The target is ribonuclease VapC from Candidatus Woesearchaeota archaeon.

Target sequence: MILTLDTSILIDLEQAIPETIEKLKRLSELHHSPAHITFISYFEFYFGITGRSPKNYQKAYEFLQKFPVLQPTKRTAEILAKIKKEHEQKGQTLPLADLLIVSQVQEHNLLLVTKDKDFQIFDYIPKVIL

Starting antibody Fv, numbered sequentially along each chain: VH: QVQLKESGPGLVAPSQSLSITCTVSGLSLDDYYMNWVRQPPGKGLEWLGMILNDGYISYNSTLKSRLSISKDNSKSQIFLKMNSLQTIDDARYYCVRSTQVLLGLDYWGQGTLVTVSA VL: QAVVTQESALTTSPGETVTLTCRSSTGADPLFFFANWVQEKPDHLFTGLIGATSYRLPGVPARFSGSLIGDKAALTITGAQTEDEAIYFCALLYNFQWVFGGGTKLTVL

The predicted pose of the binder on its target:
Amino acid sequence: MILTLDTSILIDLEQAIPETIEKLKRLSELHHSPAHITFISYFEFYFGITGRSPKNYQKAYEFLQKFPVLQPTKRTAEILAKIKKEHEQKGQTLPLADLLIVSQVQEHNLLLVTKDKDFQIFDYIPKVIL
Amino acid sequence: QVQLKESGPGLVAPSQSLSITCTVSGLSLDDYYMNWVRQPPGKGLEWLGMILNDGYISYNSTLKSRLSISKDNSKSQIFLKMNSLQTIDDARYYCVRSTQVLLGLDYWGQGTLVTVSA
Amino acid sequence: QAVVTQESALTTSPGETVTLTCRSSTGADPLFFFANWVQEKPDHLFTGLIGATSYRLPGVPARFSGSLIGDKAALTITGAQTEDEAIYFCALLYNFQWVFGGGTKLTVL
Repeated sequence: MILTLDTSILIDLEQAIPETIEKLKRLSELHHSPAHITFISYFEFYFGITGRSPKNYQKAYEFLQKFPVLQPTKRTAEILAKIKKEHEQKGQTLPLADLLIVSQVQEHNLLLVTKDKDFQIFDYIPKVIL
Repeated sequence: QVQLKESGPGLVAPSQSLSITCTVSGLSLDDYYMNWVRQPPGKGLEWLGMILNDGYISYNSTLKSRLSISKDNSKSQIFLKMNSLQTIDDARYYCVRSTQVLLGLDYWGQGTLVTVSA
Repeated sequence: QAVVTQESALTTSPGETVTLTCRSSTGADPLFFFANWVQEKPDHLFTGLIGATSYRLPGVPARFSGSLIGDKAALTITGAQTEDEAIYFCALLYNFQWVFGGGTKLTVL
């Protein structure tokens, strides 16, 4: 399966967190796959670096550019609408950013890698919570 | 059935501009990235650039100052413009599809031959 | 400035297994390493074989496989056939730009 990383993983990779790096290398070897990032994960990481000094911004920006970004499409929007409606019918109001991530994961049949336990609610997508 | 067909001028004078059109059928440009690649006679491949489904463009950084890529979704067409041609730009120019997830360069047009001569 | 290096030529025989390699001057991390493999046959017939380093593109024969071996992308042809005589290009992704290798001429005798 093709991996996709969320912002929590990107932050750890930028900071060279040894445990996260080791776990990601094992996942990449198991799935024989490089990683994408979703559109909203790119936004979240980029937003977090805009306040850094010019030197630290440049370093973080160059790191971020190593990842191909999955572009949202009309199909992404249709899946997002379906997922949002299904969760609302269960009385669940979830962040739109999380629903957009899940929509691209489902659209492209990806494996989501995250540290965010809030993704446990999405039992219909493949994921690894570190 | 997917088809990619390049249409270009054939012969271009030195220092002039090149314009090539790729006409696409059997796919939606909303679902794919489109690439330009060239092959000089008897040589290897050189990637020129890619236009994403949302219109974002990545250029070969060594050629960026001379290149312009665009598309018209309503006509299912992708365009390559290159300025200031010299004989080193002699090549067969290809329109190439790639997927978003695998980034596979899976379908290639027949290419159009461009010769720079007086 | 990435330079992508391939063997210039390889020779194999029908039924043999042959591996073509593709190396980056920058030595990319497996998590960031996207590789394409493309076949060129006579009269400029180009066909995509492998995307995302290891994924066979639709319609490609099962004898073609892609992998990462150390710091190299590899194309393996298991049980080479005479129609596999072709030029094989790899492309590696750097900062969202493709860089092609010089191509490997595979001869099947």

All structures and outcomes here are model predictions, not experimental results.

## Mutant 1

Q: How does heavy-chain L52->A + light-chain L31->D + S54->G + Y55->L compare with the starting design in predicted affinity?

A: It falls far short, with no reliable pose. Light-chain L31 had packed against target L24 and S28, while light-chain S54 and Y55 hydrogen-bonded to the target backbone at H32 and M1. Putting a charge beside a leucine and removing both hydroxyls may each hurt.

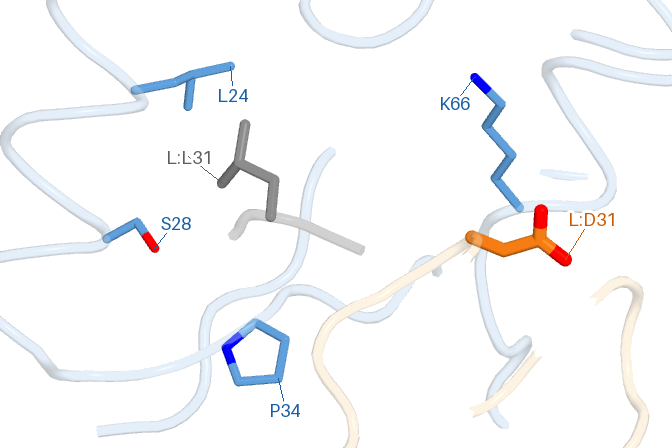
Light-chain L31->D laid onto the earlier pose near target L24 and S28, with the old side chain gray, the new orange and target residues blue. Each close-up shows one of several predicted models, with close polar atoms joined by dashes; some don't hold up in repeat predictions, and the text doesn't count them.

## Mutant 2

Q: Does heavy-chain D54->Y + Q100->H + light-chain F34->K + A52->W weaken predicted binding?

A: Yes, greatly, and the model finds no convincing complex. Light-chain F34 had rested on target P34, A35, H36 and P68, where charged lysine seems a poor substitute. Tryptophan may also crowd target I2, though no single mutation can be blamed.

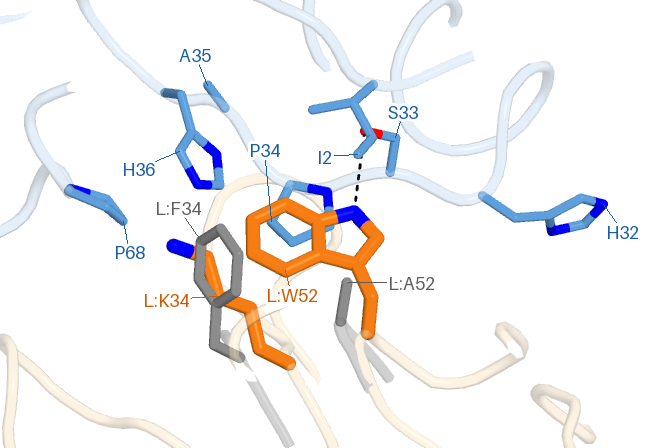
Light-chain F34->K + A52->W with target I2, P34, H36 and P68.

## Mutant 3

Q: Heavy-chain N53->L + light-chain P30->V: keep or toss, going by predicted binding?

A: Keep; it improves, making this the incumbent, or best design so far. Neither new side chain makes much contact. However, heavy-chain D54 gains a hydrogen bond to target Q71, and heavy-chain Q100 now packs on target L70 and bonds to the Q71 backbone. The benefit may therefore be indirect.

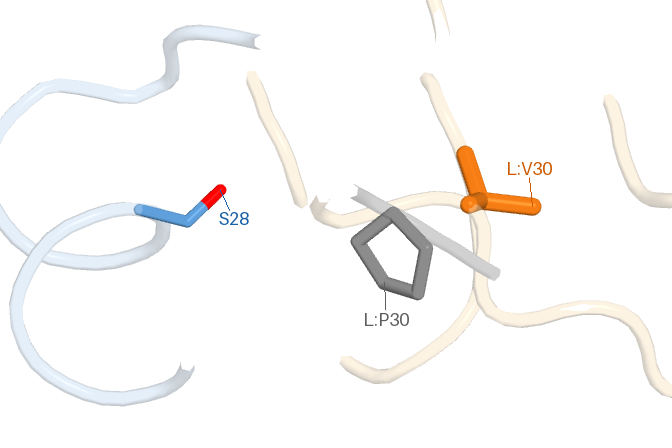
Light-chain P30->V near target S28.

## Mutant 4

Q: What does heavy-chain D54->T + light-chain F32->W do to predicted affinity?

A: It lowers it. The hydrogen bond from heavy-chain D54 to target Q71 disappears, perhaps because threonine cannot replace a carboxylate as acceptor. Tryptophan only grazes the target around L13, L24 and F67, apparently offering little in return.

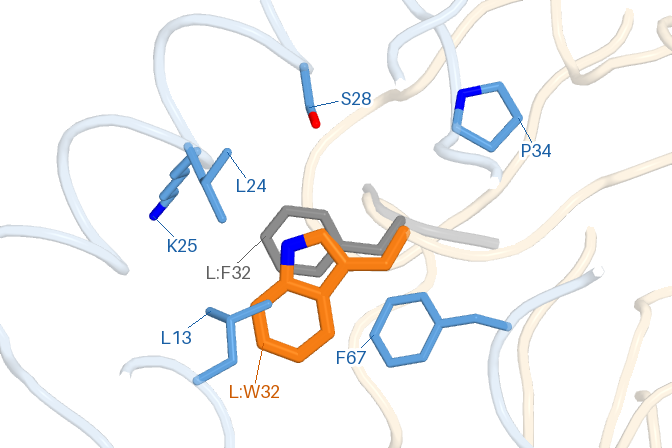
Light-chain F32->W near target L13, L24 and F67.

## Mutant 5

Q: How does heavy-chain Q100->W + L103->H compare with the incumbent in predicted affinity?

A: It is much weaker. Tryptophan lies against target P68, giving up glutamine's packing on target L70 and Q71 and its bond to the Q71 backbone. The more polar histidine loses leucine's contact with P68. Heavy-chain D54 also lets go of target Q71.

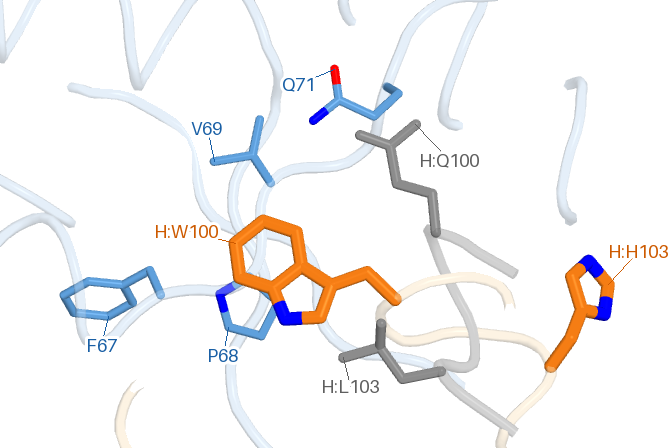
Heavy-chain Q100->W + L103->H near target P68 and Q71, with the old binder laid onto the new pose.

## Mutant 6

Q: Does heavy-chain L52->Y + D54->E + light-chain L31->G + L93->M make a weaker predicted binder?

A: Yes, far weaker, with no trustworthy pose. Heavy-chain L52 and D54 had both engaged target Q71, and light-chain L93 had touched target P68. Longer side chains may fit poorly there, and glycine may loosen its light-chain loop, but these effects cannot be separated.

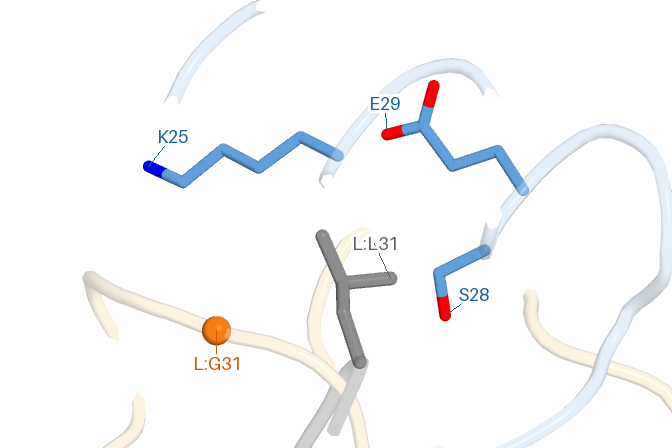
Light-chain L31->G laid onto the earlier pose near target K25, S28 and E29.

## Mutant 7

Q: Judged by predicted binding, is heavy-chain L53->D + light-chain Y55->N one to keep or toss?

A: Toss; it worsens. Asparagine still touches target I2 but loses tyrosine's packing on target M1 and its backbone bonds to both residues. Heavy-chain D54 also loses its bond to target Q71, possibly disturbed by the new negative charge next door.

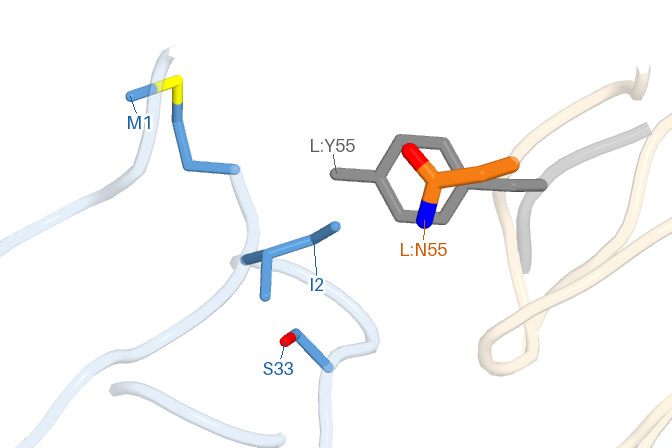
Light-chain Y55->N beside target M1 and I2.

## Mutant 8

Q: What does heavy-chain Q100->S + light-chain Y55->F do to modelled affinity?

A: It cuts it sharply, leaving the pose uncertain. Serine is probably too short to reach target L70 and Q71 as glutamine did. Phenylalanine keeps the ring but lacks the hydroxyl for bonding to the backbone of target M1 and I2.

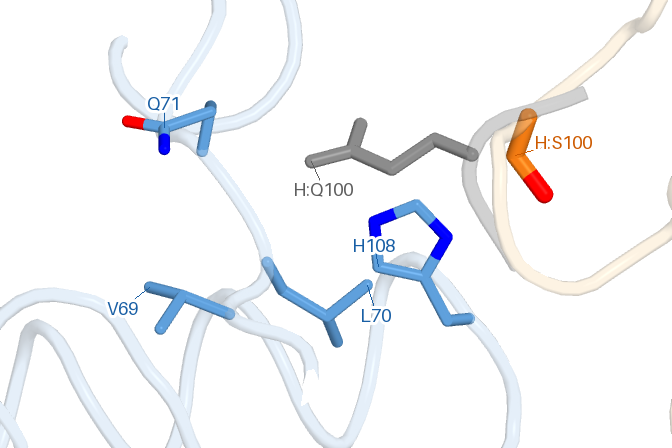
Heavy-chain Q100->S near target L70 and Q71.

## Mutant 9

Q: How does heavy-chain L52->E + light-chain F32->Y + L93->F + F96->K measure up to the incumbent in predicted affinity?

A: It outperforms it and takes its place. Glutamate turns a packing contact with target Q71 into a hydrogen bond. Tyrosine settles against target K66 and F67, where the incumbent's phenylalanine had no lasting contact. These gains may outweigh reduced packing on target P68 from light-chain positions 93 and 96.

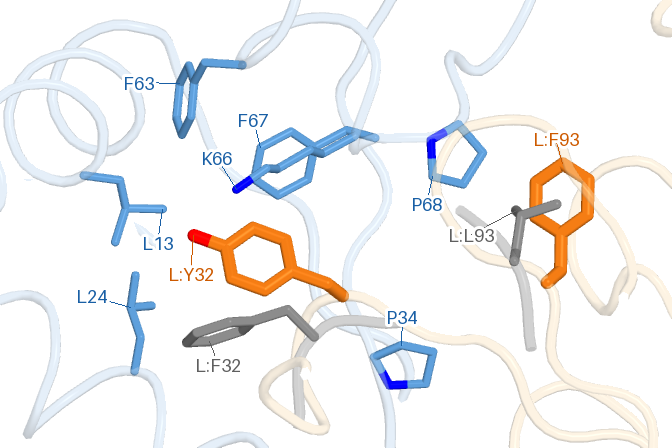
Light-chain F32->Y + L93->F near target K66, F67 and P68.

## Mutant 10

Q: Is heavy-chain L53->M + light-chain A52->P expected to weaken binding?

A: Yes, by a wide margin. Methionine gains packing on target Q71, while proline contacts target P34 instead of alanine's partner, I2. Light-chain Y55 loses its bond to target M1, and light-chain F34 slips off target A35. Proline's rigid backbone may distort the loop.

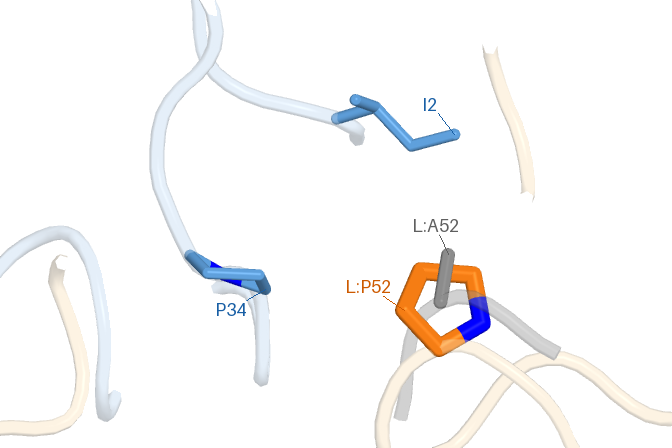
Light-chain A52->P with target I2 and P34.

## Mutant 11

Q: Heavy-chain V101->L + light-chain F33->L: keep or toss, on predicted binding?

A: Either; it barely changes, so the incumbent stays. Heavy-chain L101 preserves valine's backbone bond to target H36 and packing on target H108, and also reaches target I2. Small losses elsewhere may offset that gain. Light-chain position 33 only brushes target P34 either way.

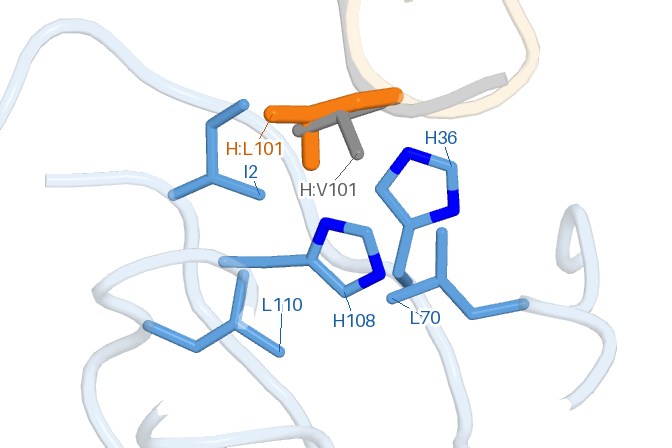
Heavy-chain V101->L with target I2, H36 and H108.

## Mutant 12

Q: What does heavy-chain T99->N + light-chain V30->P do to computed affinity?

A: It raises it, giving a new incumbent with the original proline restored. Neither position makes firm target contact, before or after. Light-chain Y94 gains a hydrogen bond to target K66, while heavy-chain E52 loses its bond to target Q71. The contacts do not clearly explain the improvement.

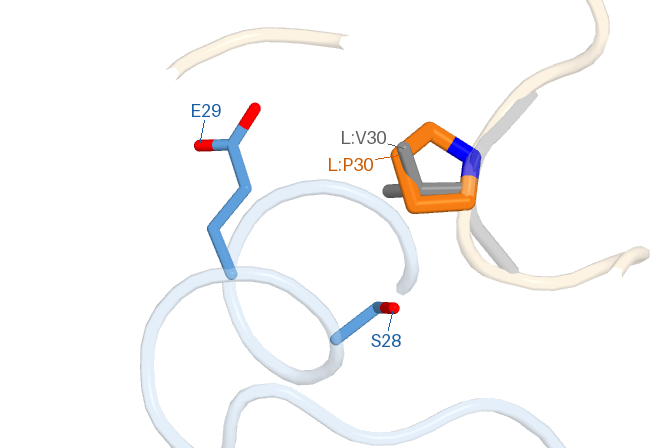
Light-chain V30->P near target S28 and E29.

## Mutant 13

Q: Where does heavy-chain E52->H + L103->F + light-chain F33->S + K96->R stand against the incumbent in predicted affinity?

A: It falls short. Phenylalanine adds target H36 to leucine's contact with P68, and arginine packs on target Q65. Yet the hydrogen bonds from heavy-chain D54 to target Q71 and light-chain Y94 to target K66 vanish. The extra packing apparently fails to compensate.

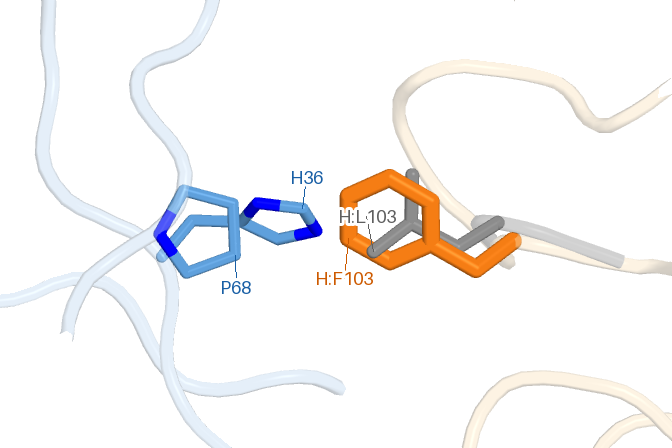
Heavy-chain L103->F against target H36 and P68.

## Mutant 14

Q: Does heavy-chain V101->M + light-chain Y32->W + S54->L + N95->P weaken modelled binding?

A: Yes, severely, and the pose moves. Methionine touches more of the target but loses valine's backbone bond to H36. Leucine forfeits serine's bond to target H32, and heavy-chain Q100 bonds to target V69 instead of Q71. The added bulk may push the binder out of position.

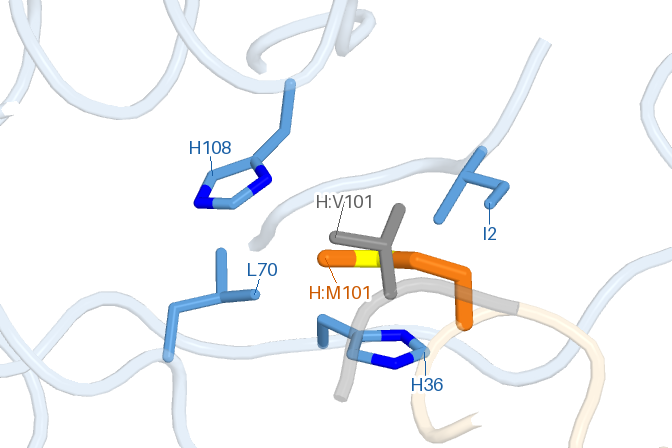
Heavy-chain V101->M among target I2, H36, L70 and H108.

## Mutant 15

Q: Keep or toss heavy-chain V101->A + light-chain L31->F + Y55->M + Y94->K, by predicted binding?

A: Either; it is about level, and the incumbent remains. Alanine retains valine's contacts. Phenylalanine keeps the backbone bonds to target S28 and A35 and extends its packing to target L13 and K25. That may balance the two tyrosines' lost hydrogen bonds to target M1, I2 and K66.

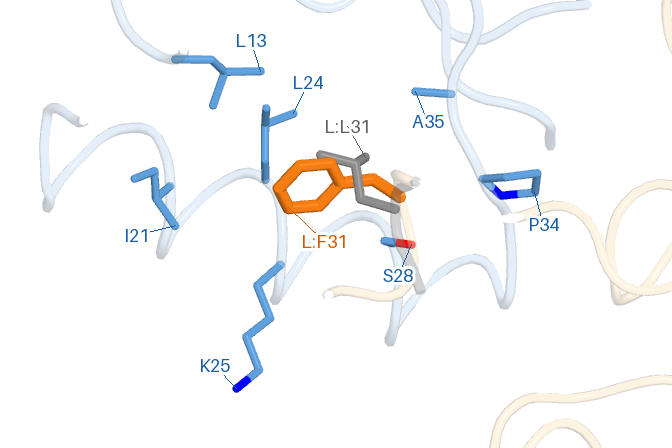
Light-chain L31->F among target L13, L24, K25, S28 and A35.

## What the predictions favor

The best design is mutant 12, predicted to bind far better than the start. It carries heavy-chain L52->E + N53->L + T99->N and light-chain F32->Y + L93->F + F96->K.

Final sequence: VH: QVQLKESGPGLVAPSQSLSITCTVSGLSLDDYYMNWVRQPPGKGLEWLGMIELDGYISYNSTLKSRLSISKDNSKSQIFLKMNSLQTIDDARYYCVRSNQVLLGLDYWGQGTLVTVSA VL: QAVVTQESALTTSPGETVTLTCRSSTGADPLYFFANWVQEKPDHLFTGLIGATSYRLPGVPARFSGSLIGDKAALTITGAQTEDEAIYFCALFYNKQWVFGGGTKLTVL

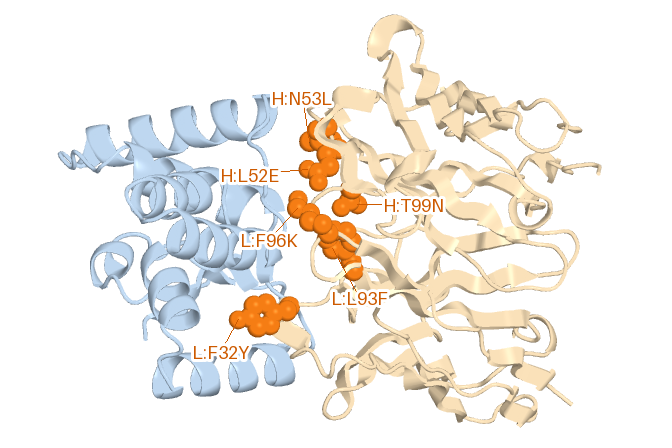
The final complex, with the target pale blue, the binder pale orange and side chains that differ from the start as orange spheres.

Mutations always came in groups, so preferences at single positions are inferences. On the heavy chain, the predictions favor the polar D54 and Q100 for hydrogen bonding to target Q71; every mutant replacing either fares worse. Leucine suits position 103, against target P68. Position 101 accommodates alanine, valine or leucine, each keeping the backbone bond to target H36.

On the light chain, they favor a hydrophobic residue at 31 against target L24, tyrosine at 32 against target K66 and F67, and phenylalanine at 34 across target P34 to H36 and P68. Small A52 fits beside target I2, and S54 supplies a hydroxyl for the target H32 backbone. Y55 and Y94 add hydrogen bonds, though their loss can apparently be offset.

The predictions argue against charge at light-chain 31 or 34, tryptophan at light-chain 32, tryptophan or proline at light-chain 52, and added bulk that costs established hydrogen bonds.